# Mutations at the interface of a minibinder and the repressor ArsR

## The starting design

The target is ArsR, a DNA-binding transcriptional repressor from Alphaproteobacteria, and the binder is a 63-residue minibinder. All structures and binding outcomes described here are computed, and none comes from an experiment.

Target sequence: MDMKDALSAFGALSQKTRLEVFRLLIRAGDAGMTAGEIGEALDVRQNTMSANLAVLLQSGLVRNEREGRSIRYFADLDGISELLTFLMADCCGGHPELCAQVIETIACGETC

Starting binder sequence: MMTKKEIKRIVLKAIKKAQKKILKKLKEEGNPDYRKTINGLKDTTEILLEAVDYLLEKAEKNQ

A model of the two together, with the target as the first chain:
Amino acid sequence: MDMKDALSAFGALSQKTRLEVFRLLIRAGDAGMTAGEIGEALDVRQNTMSANLAVLLQSGLVRNEREGRSIRYFADLDGISELLTFLMADCCGGHPELCAQVIETIACGETC
Amino acid sequence: MMTKKEIKRIVLKAIKKAQKKILKKLKEEGNPDYRKTINGLKDTTEILLEAVDYLLEKAEKNQ
Repeated sequence: MDMKDALSAFGALSQKTRLEVFRLLIRAGDAGMTAGEIGEALDVRQNTMSANLAVLLQSGLVRNEREGRSIRYFADLDGISELLTFLMADCCGGHPELCAQVIETIACGETC
Repeated sequence: MMTKKEIKRIVLKAIKKAQKKILKKLKEEGNPDYRKTINGLKDTTEILLEAVDYLLEKAEKNQ
């Protein structure tokens, strides 16, 4: 992940509805949510929700899976980990070993 | 072994430092969207920490 990809991710989250959608999906965890469920929770119309989900999908922060005739959305742990790893790449001016431990813990959570 | 609280503190510092660098770069480049980015970055800090909690829970279960 580079700076351009990171800016795309922050751009996706810089709008109130998309921020709330992402928060809901984080809290839903492995269960995920359908677009209908998300729209109902946030009182957002279907066409607006579809547009917001498309932006989040493009950002790499959200993924989906087909569930019968419906699509279920999840927070994308790989995309989230990549963003956090990018942000932490320069975080430790004097503590590179500490950041390496944190990065390893975060990456292990999604790949182990 | 680091606690969740220690990990989140380190991540928080990293996020804020990265945000500062991103904003400085966008401002120096004269990017007209940097104000939108400022608002988005501040609002995302708390949610990224919630994402860290979820990643750490997954790591615990996968042990």

The binder lays two helices against a largely hydrophobic surface. Helix 1 rests on target M3, L7, F10, L87, M88, L98 and V102, and binder K21 forms a salt bridge with target D90. Helix 2 runs from target F10 and L13, past F22, to L77 and I106. Along it, binder E50 pairs with target R23 and R27, and binder K58 with target D30.

Each trial mutates the running best, initially this design, and is compared with it.

## The target-facing side of helix 2

Trial 1 makes E50->Q, removing the charge that pairs with target R23 and R27. Predicted binding is about the same, and the mutation is not kept. Q50 only grazes target R23 and I26, so the salt bridges seem to contribute little, perhaps because water competes for these charges.

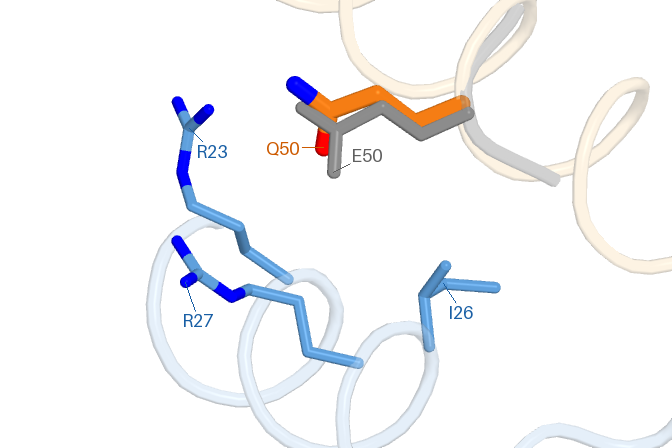
Binder E50->Q beside target R23, I26 and R27, with the old side chain in gray, the new one in orange and target residues in blue. Only one of the repeated predictions is pictured each time, with dashes for its possible hydrogen bonds; the text goes by what most predictions agree on, which may be fewer bonds.

Trial 2 combines I22->F in helix 1 with A51->Y in helix 2. I22 lies against target M3 and F10, and A51 against target I80. The design is predicted to bind far worse and is discarded. No reliable pose emerges, so there are no new contacts to read. An aromatic ring may be too large at either site, but the trial cannot say which.

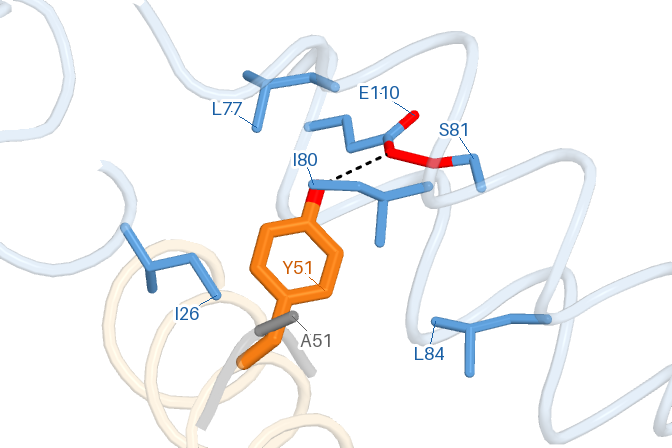
Binder A51->Y with target I26, L77, I80, S81 and L84.

Trial 3 introduces K58->Y, where the lysine pairs with target D30 and rests on target L77. Predicted binding is essentially unchanged, and the lysine stays. Y58 makes only glancing contact with target D30, which suggests that this salt bridge is also dispensable.

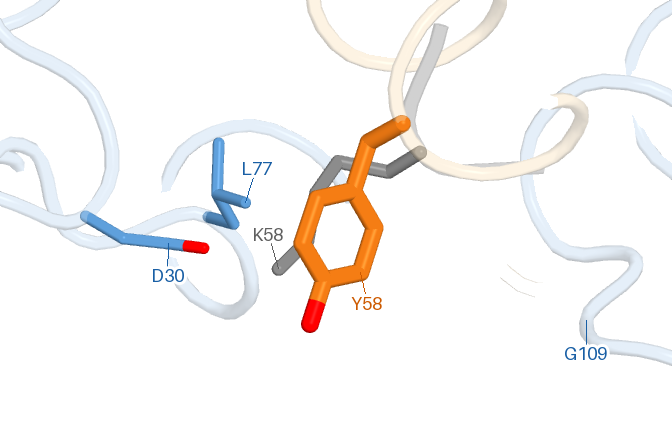
Binder K58->Y near target D30, L77 and G109.

Trial 4 tests K36->T, at a position that just reaches target S14. The variant is predicted to bind about as well as the running best and is not retained. T36 sits more closely against target S14, while binder E50 loses its salt bridge to target R23. Neither shift appears to matter much.

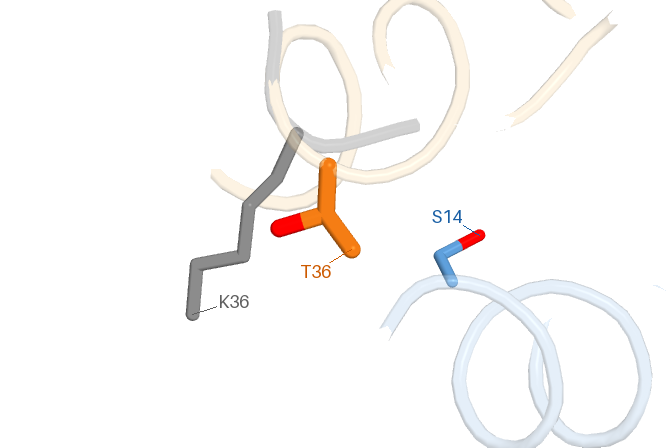
Binder K36->T next to target S14.

## Helix 1 and the far end of helix 2

Trial 5 makes K17->R, replacing a lysine that brushes target D90 and C91. Predicted binding holds level, and the running best stands. R17 touches target D90 and G93 just as lightly, so the exchange keeps the charge without adding a firm contact.

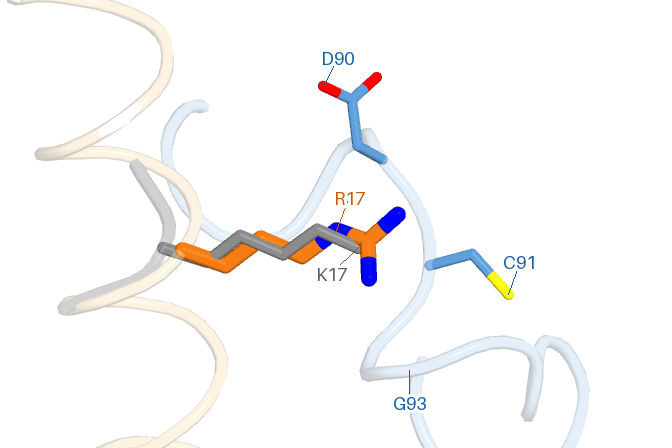
Binder K17->R beside target D90, C91 and G93.

Trial 6 pairs A18->R with A59->S. A18 rests on target L87, and A59 is at the edge of contact with target T105 and G109. The pair leaves predicted binding about where it is and is set aside. R18 lies along target F86, L87 and D90, with a hydrogen bond to the F86 backbone and a salt bridge to D90, while S59 remains peripheral. These added contacts bring no evident gain, possibly because ordering and desolvating an arginine has a cost.

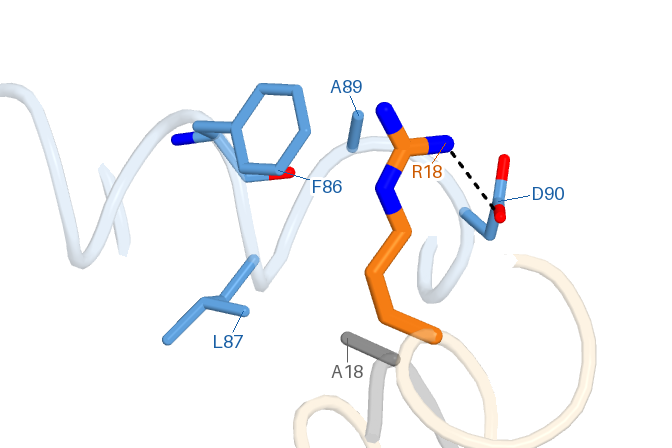
Binder A18->R with target F86, L87, A89 and D90.

Trial 7 combines I10->V and L56->M. I10 sits on target L98 and V102, whereas L56 skims target T105. Predicted binding shows no real change, and neither mutation is kept. V10 retains only target V102, and M56 settles onto target T105. Binder M2 gains target Q101, but binder V11 and A51 lose target M88 and I80, so gains and losses may cancel.

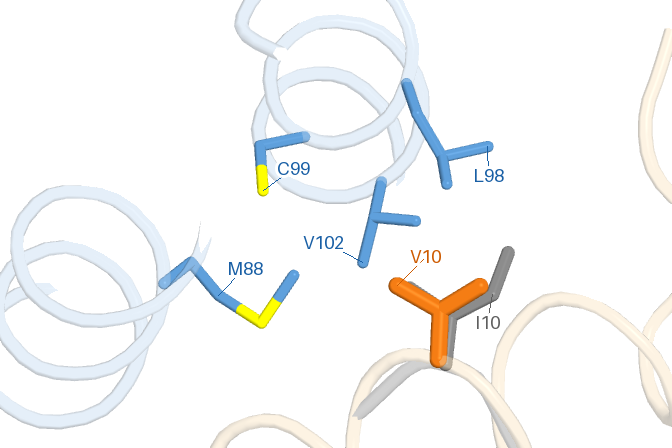
Binder I10->V among target M88, L98, C99 and V102.

Trial 8 makes Y54->I. The tyrosine contacts target G29 and L77 and hydrogen-bonds to both the side chain and the backbone of target D30. The design is predicted to bind about equally well and is not adopted. I54 rests on target I26 and L77, while binder L48 gains target L84 and binder I22 loses target F10. Aliphatic contact appears able to stand in for the ring and its hydrogen bonds.

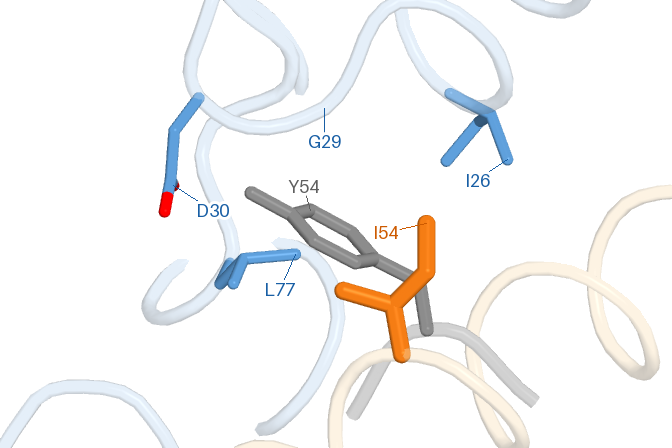
Binder Y54->I near target I26, G29, D30 and L77.

Trial 9 joins M2->E with A18->G. M2, in the N-terminal loop, covers target L98 and V102, and A18 meets target L87. Predicted binding is again similar, so the running best is unchanged. E2 has no stable contact, and G18 hardly reaches target L87. Binder I10 and I22 lose target V102 and M3, while binder I15 gains target L84. The contacts do not explain why these losses are tolerated.

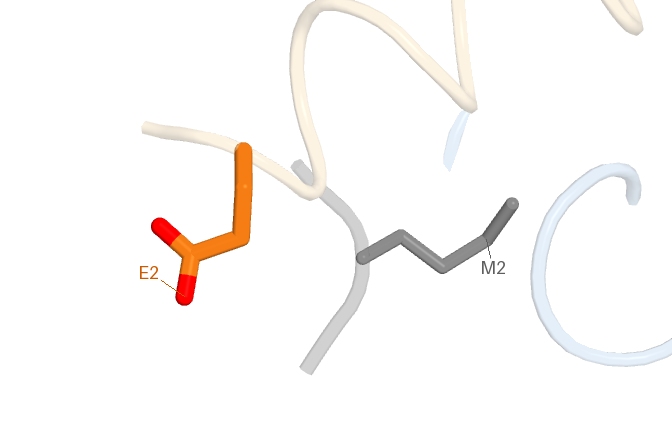
Binder M2->E, with the old binder overlaid on the new pose and no target residue near enough to draw.

## Helix 2 along target L77 and F10

Trial 10 combines Y54->V and K58->R, replacing two residues that each touch target D30 and L77. Predicted binding is stronger, and this design becomes the running best. Both new residues lie on target L77, and R58 forms a salt bridge with target D78 in place of D30. Binder L48 and L55 gain target L84 and S81, while binder A51 and V52 lose target I80 and L84. The smaller valine and longer arginine may let the helix seat differently, though their effects are not separated.

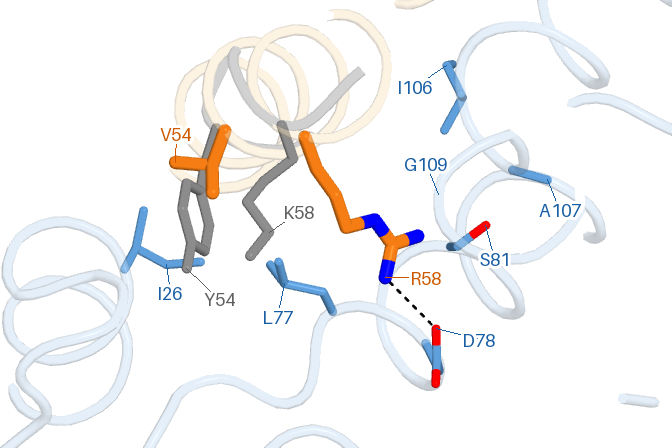
Binder Y54->V and K58->R with target I26, L77, D78 and S81.

Trial 11 shortens two side chains with T44->S and I47->V. T44 contacts target F10 and L13, and I47 contacts target L19, F22 and R23. The design is predicted to bind better, and both mutations are carried forward. S44 keeps only target L13, while V47 keeps the same partners as isoleucine. Binder T37 gains target L7, but binder I10 and D43 lose target L98 and L19. Less bulk may ease the fit, although the contacts offer no clear explanation.

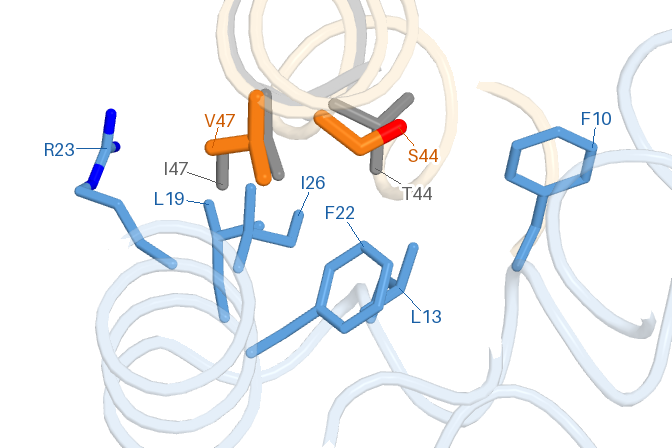
Binder T44->S and I47->V against target F10, L13, L19, F22 and R23.

Trial 12 makes I7->Y and L55->N. I7, in helix 1, touches target V102, and L55 sits among target L77, S81 and I106. Predicted binding is far weaker, and the pair is dropped. Y7 keeps target V102 and adds a hydrogen bond to target T105, but N55 scarcely meets the leucine's partners. Nearby, binder V54 loses target L77 and binder R58 loses its salt bridge. A polar amide in this mostly hydrophobic site is a plausible cause, but the tyrosine may share in the loss.

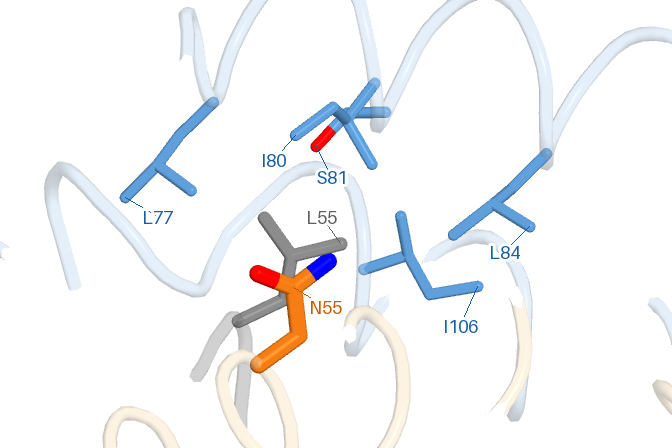
Binder L55->N among target L77, I80, S81, L84 and I106.

Trial 13 introduces G40->A, where the glycine makes only slight contact with target F10, L13 and S14. This variant is predicted to bind better and becomes the running best. A40 fits against target F10 and S14. Binder A51 gains target I26, while binder S44 and V47 lose target L13 and L19. The added methyl probably fills a small gap, and alanine also favors a helix more than glycine does.

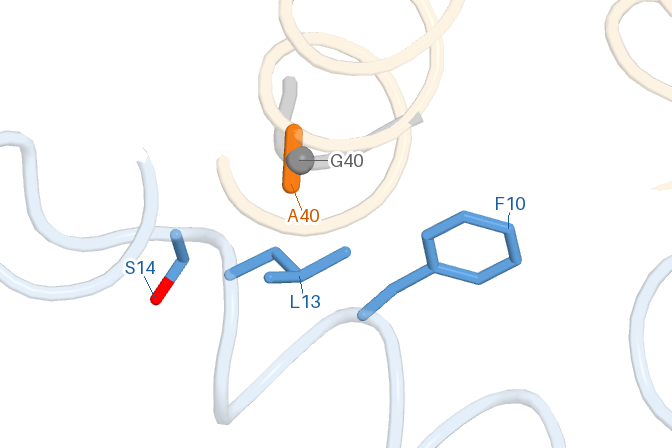
Binder G40->A facing target F10, L13 and S14.

## The regions around target D90 and D78

Trial 14 combines K17->R and K21->R. K17 lightly touches target D90, C91 and G93, while K21 lies against target D90 and pairs with its charge. Predicted binding is stronger, and both arginines are kept. R17 rests on target C92 and G93. R21 preserves the salt bridge and adds a hydrogen bond to the backbone of target L87, as a guanidinium group can serve several acceptors at once. K17->R alone is neutral in trial 5, which hints at a role for R21, but that comparison involves an earlier design.

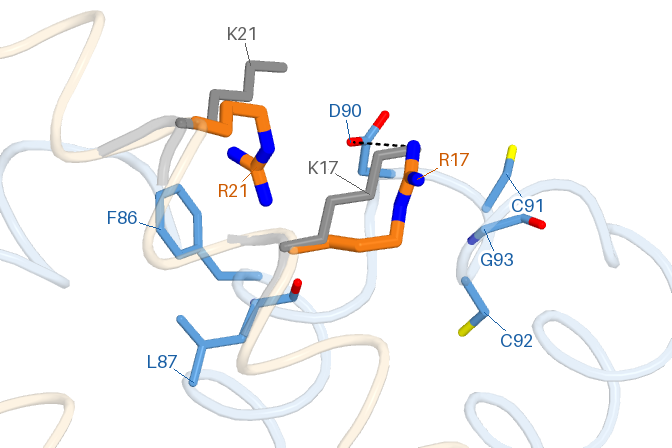
Binder K17->R and K21->R with target L87, D90, C92 and G93.

Trial 15 makes A18->W and R58->W. A18 touches target L87. R58 by now contacts target L77 and G109, pairs with D78 and hydrogen-bonds to the C108 backbone. The design is predicted to bind far worse and is not kept. W18 spreads over target M3, A6, F10, F86 and L87, and W58 over target L77, C108, T111 and C112. The arginine's polar bonds disappear, as do the contacts of binder L26 with target L7, binder L41 with target L87, and binder N62 with the target G109 backbone. Either rigid ring could be displacing its neighbors.

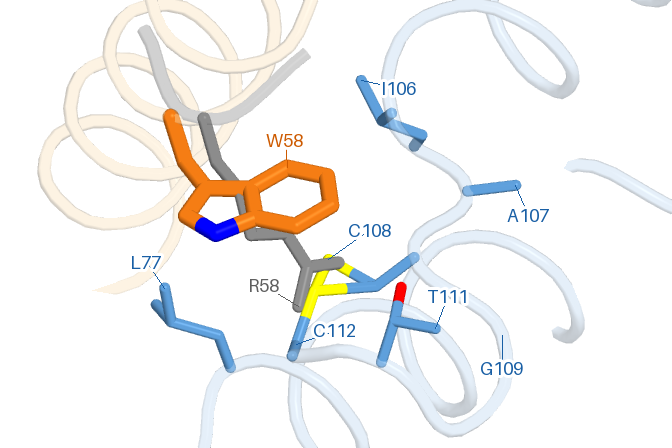
Binder R58->W beside target L77, C108, T111 and C112.

Trial 16 tests A18->G alone, removing the methyl that rests on target L87. Predicted binding is far weaker, so the alanine stays. G18 has little contact with target L87, binder L41 loses that residue too, and binder R21 no longer pairs with target D90. Binder I15 and I22 make new contacts, apparently without compensating. Because the same glycine is tolerated alongside M2->E in trial 9, its cost seems to depend on context, perhaps on the arrangement since formed around R21.

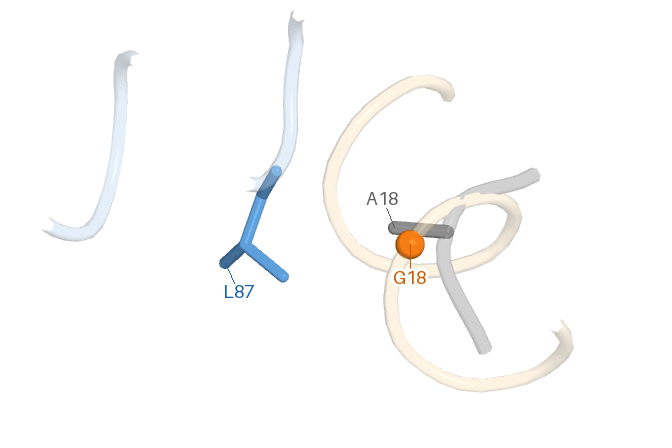
Binder A18->G opposite target L87.

Trial 17 combines R17->M and R58->L. R17 lies on target C92 and G93, and R58 engages target L77, D78, C108 and G109. The design is predicted to bind worse and is set aside. M17 keeps only target C92, and L58 just grazes target L77, though binder V52 regains target L84. Losing the polar bonds of R58 is a likely contributor, since the lysine whose replacement is harmless in trial 3 lacks these partners. The two mutations are not tested separately.

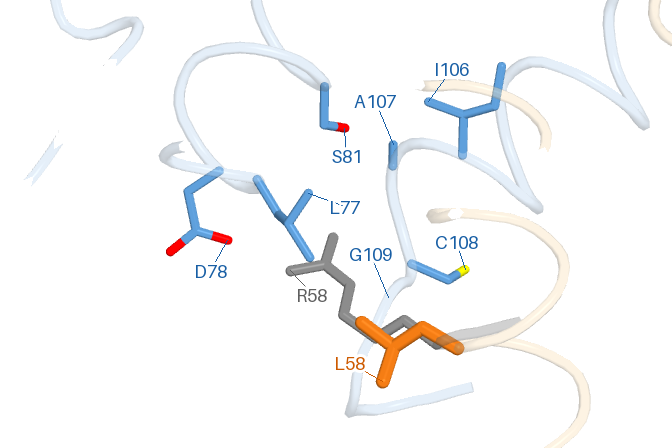
Binder R58->L near target L77, D78, C108 and G109.

## The complete interface

The best design overall is that of trial 14, carrying K17->R, K21->R, G40->A, T44->S, I47->V, Y54->V and K58->R. It is predicted to bind far better than the starting design, and its interface is modelled with confidence.

Final binder sequence: MMTKKEIKRIVLKAIKRAQKRILKKLKEEGNPDYRKTINALKDSTEVLLEAVDVLLERAEKNQ

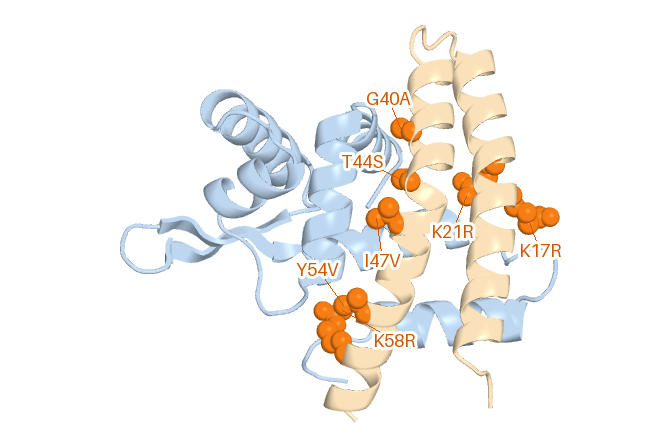
The final complex, with the target in pale blue, the binder in pale orange and the side chains that differ from the start as orange spheres.

## What the target asks of a binder

The predictions favor small or aliphatic side chains along the hydrophobic surface. Binder A40 against target F10 and S14, and binder A18 against target L87, have the most direct support, each from a single mutation. Binder L55 suits target L77 and I106, while the shorter S44, V47 and V54 arrive in pairs of mutations that strengthen predicted binding. Binder I7, I10 and V11 cover target V102, L98 and M88.

At the edges, the predictions favor arginines that reach an acidic side chain and the backbone together: binder R21 at target D90 and L87, and binder R58 at target D78 and C108. Binder R17 adds contact with target C92 and G93. The starting design's polar contacts with target R23, R27 and D30 appear replaceable.

In the final design, the predictions argue against glycine at binder positions 18 and 40. With less certainty, since the evidence comes from paired mutations, they also disfavor aromatic rings at 18, 22 and 51, a polar residue at 55, and hydrophobic replacements for R58.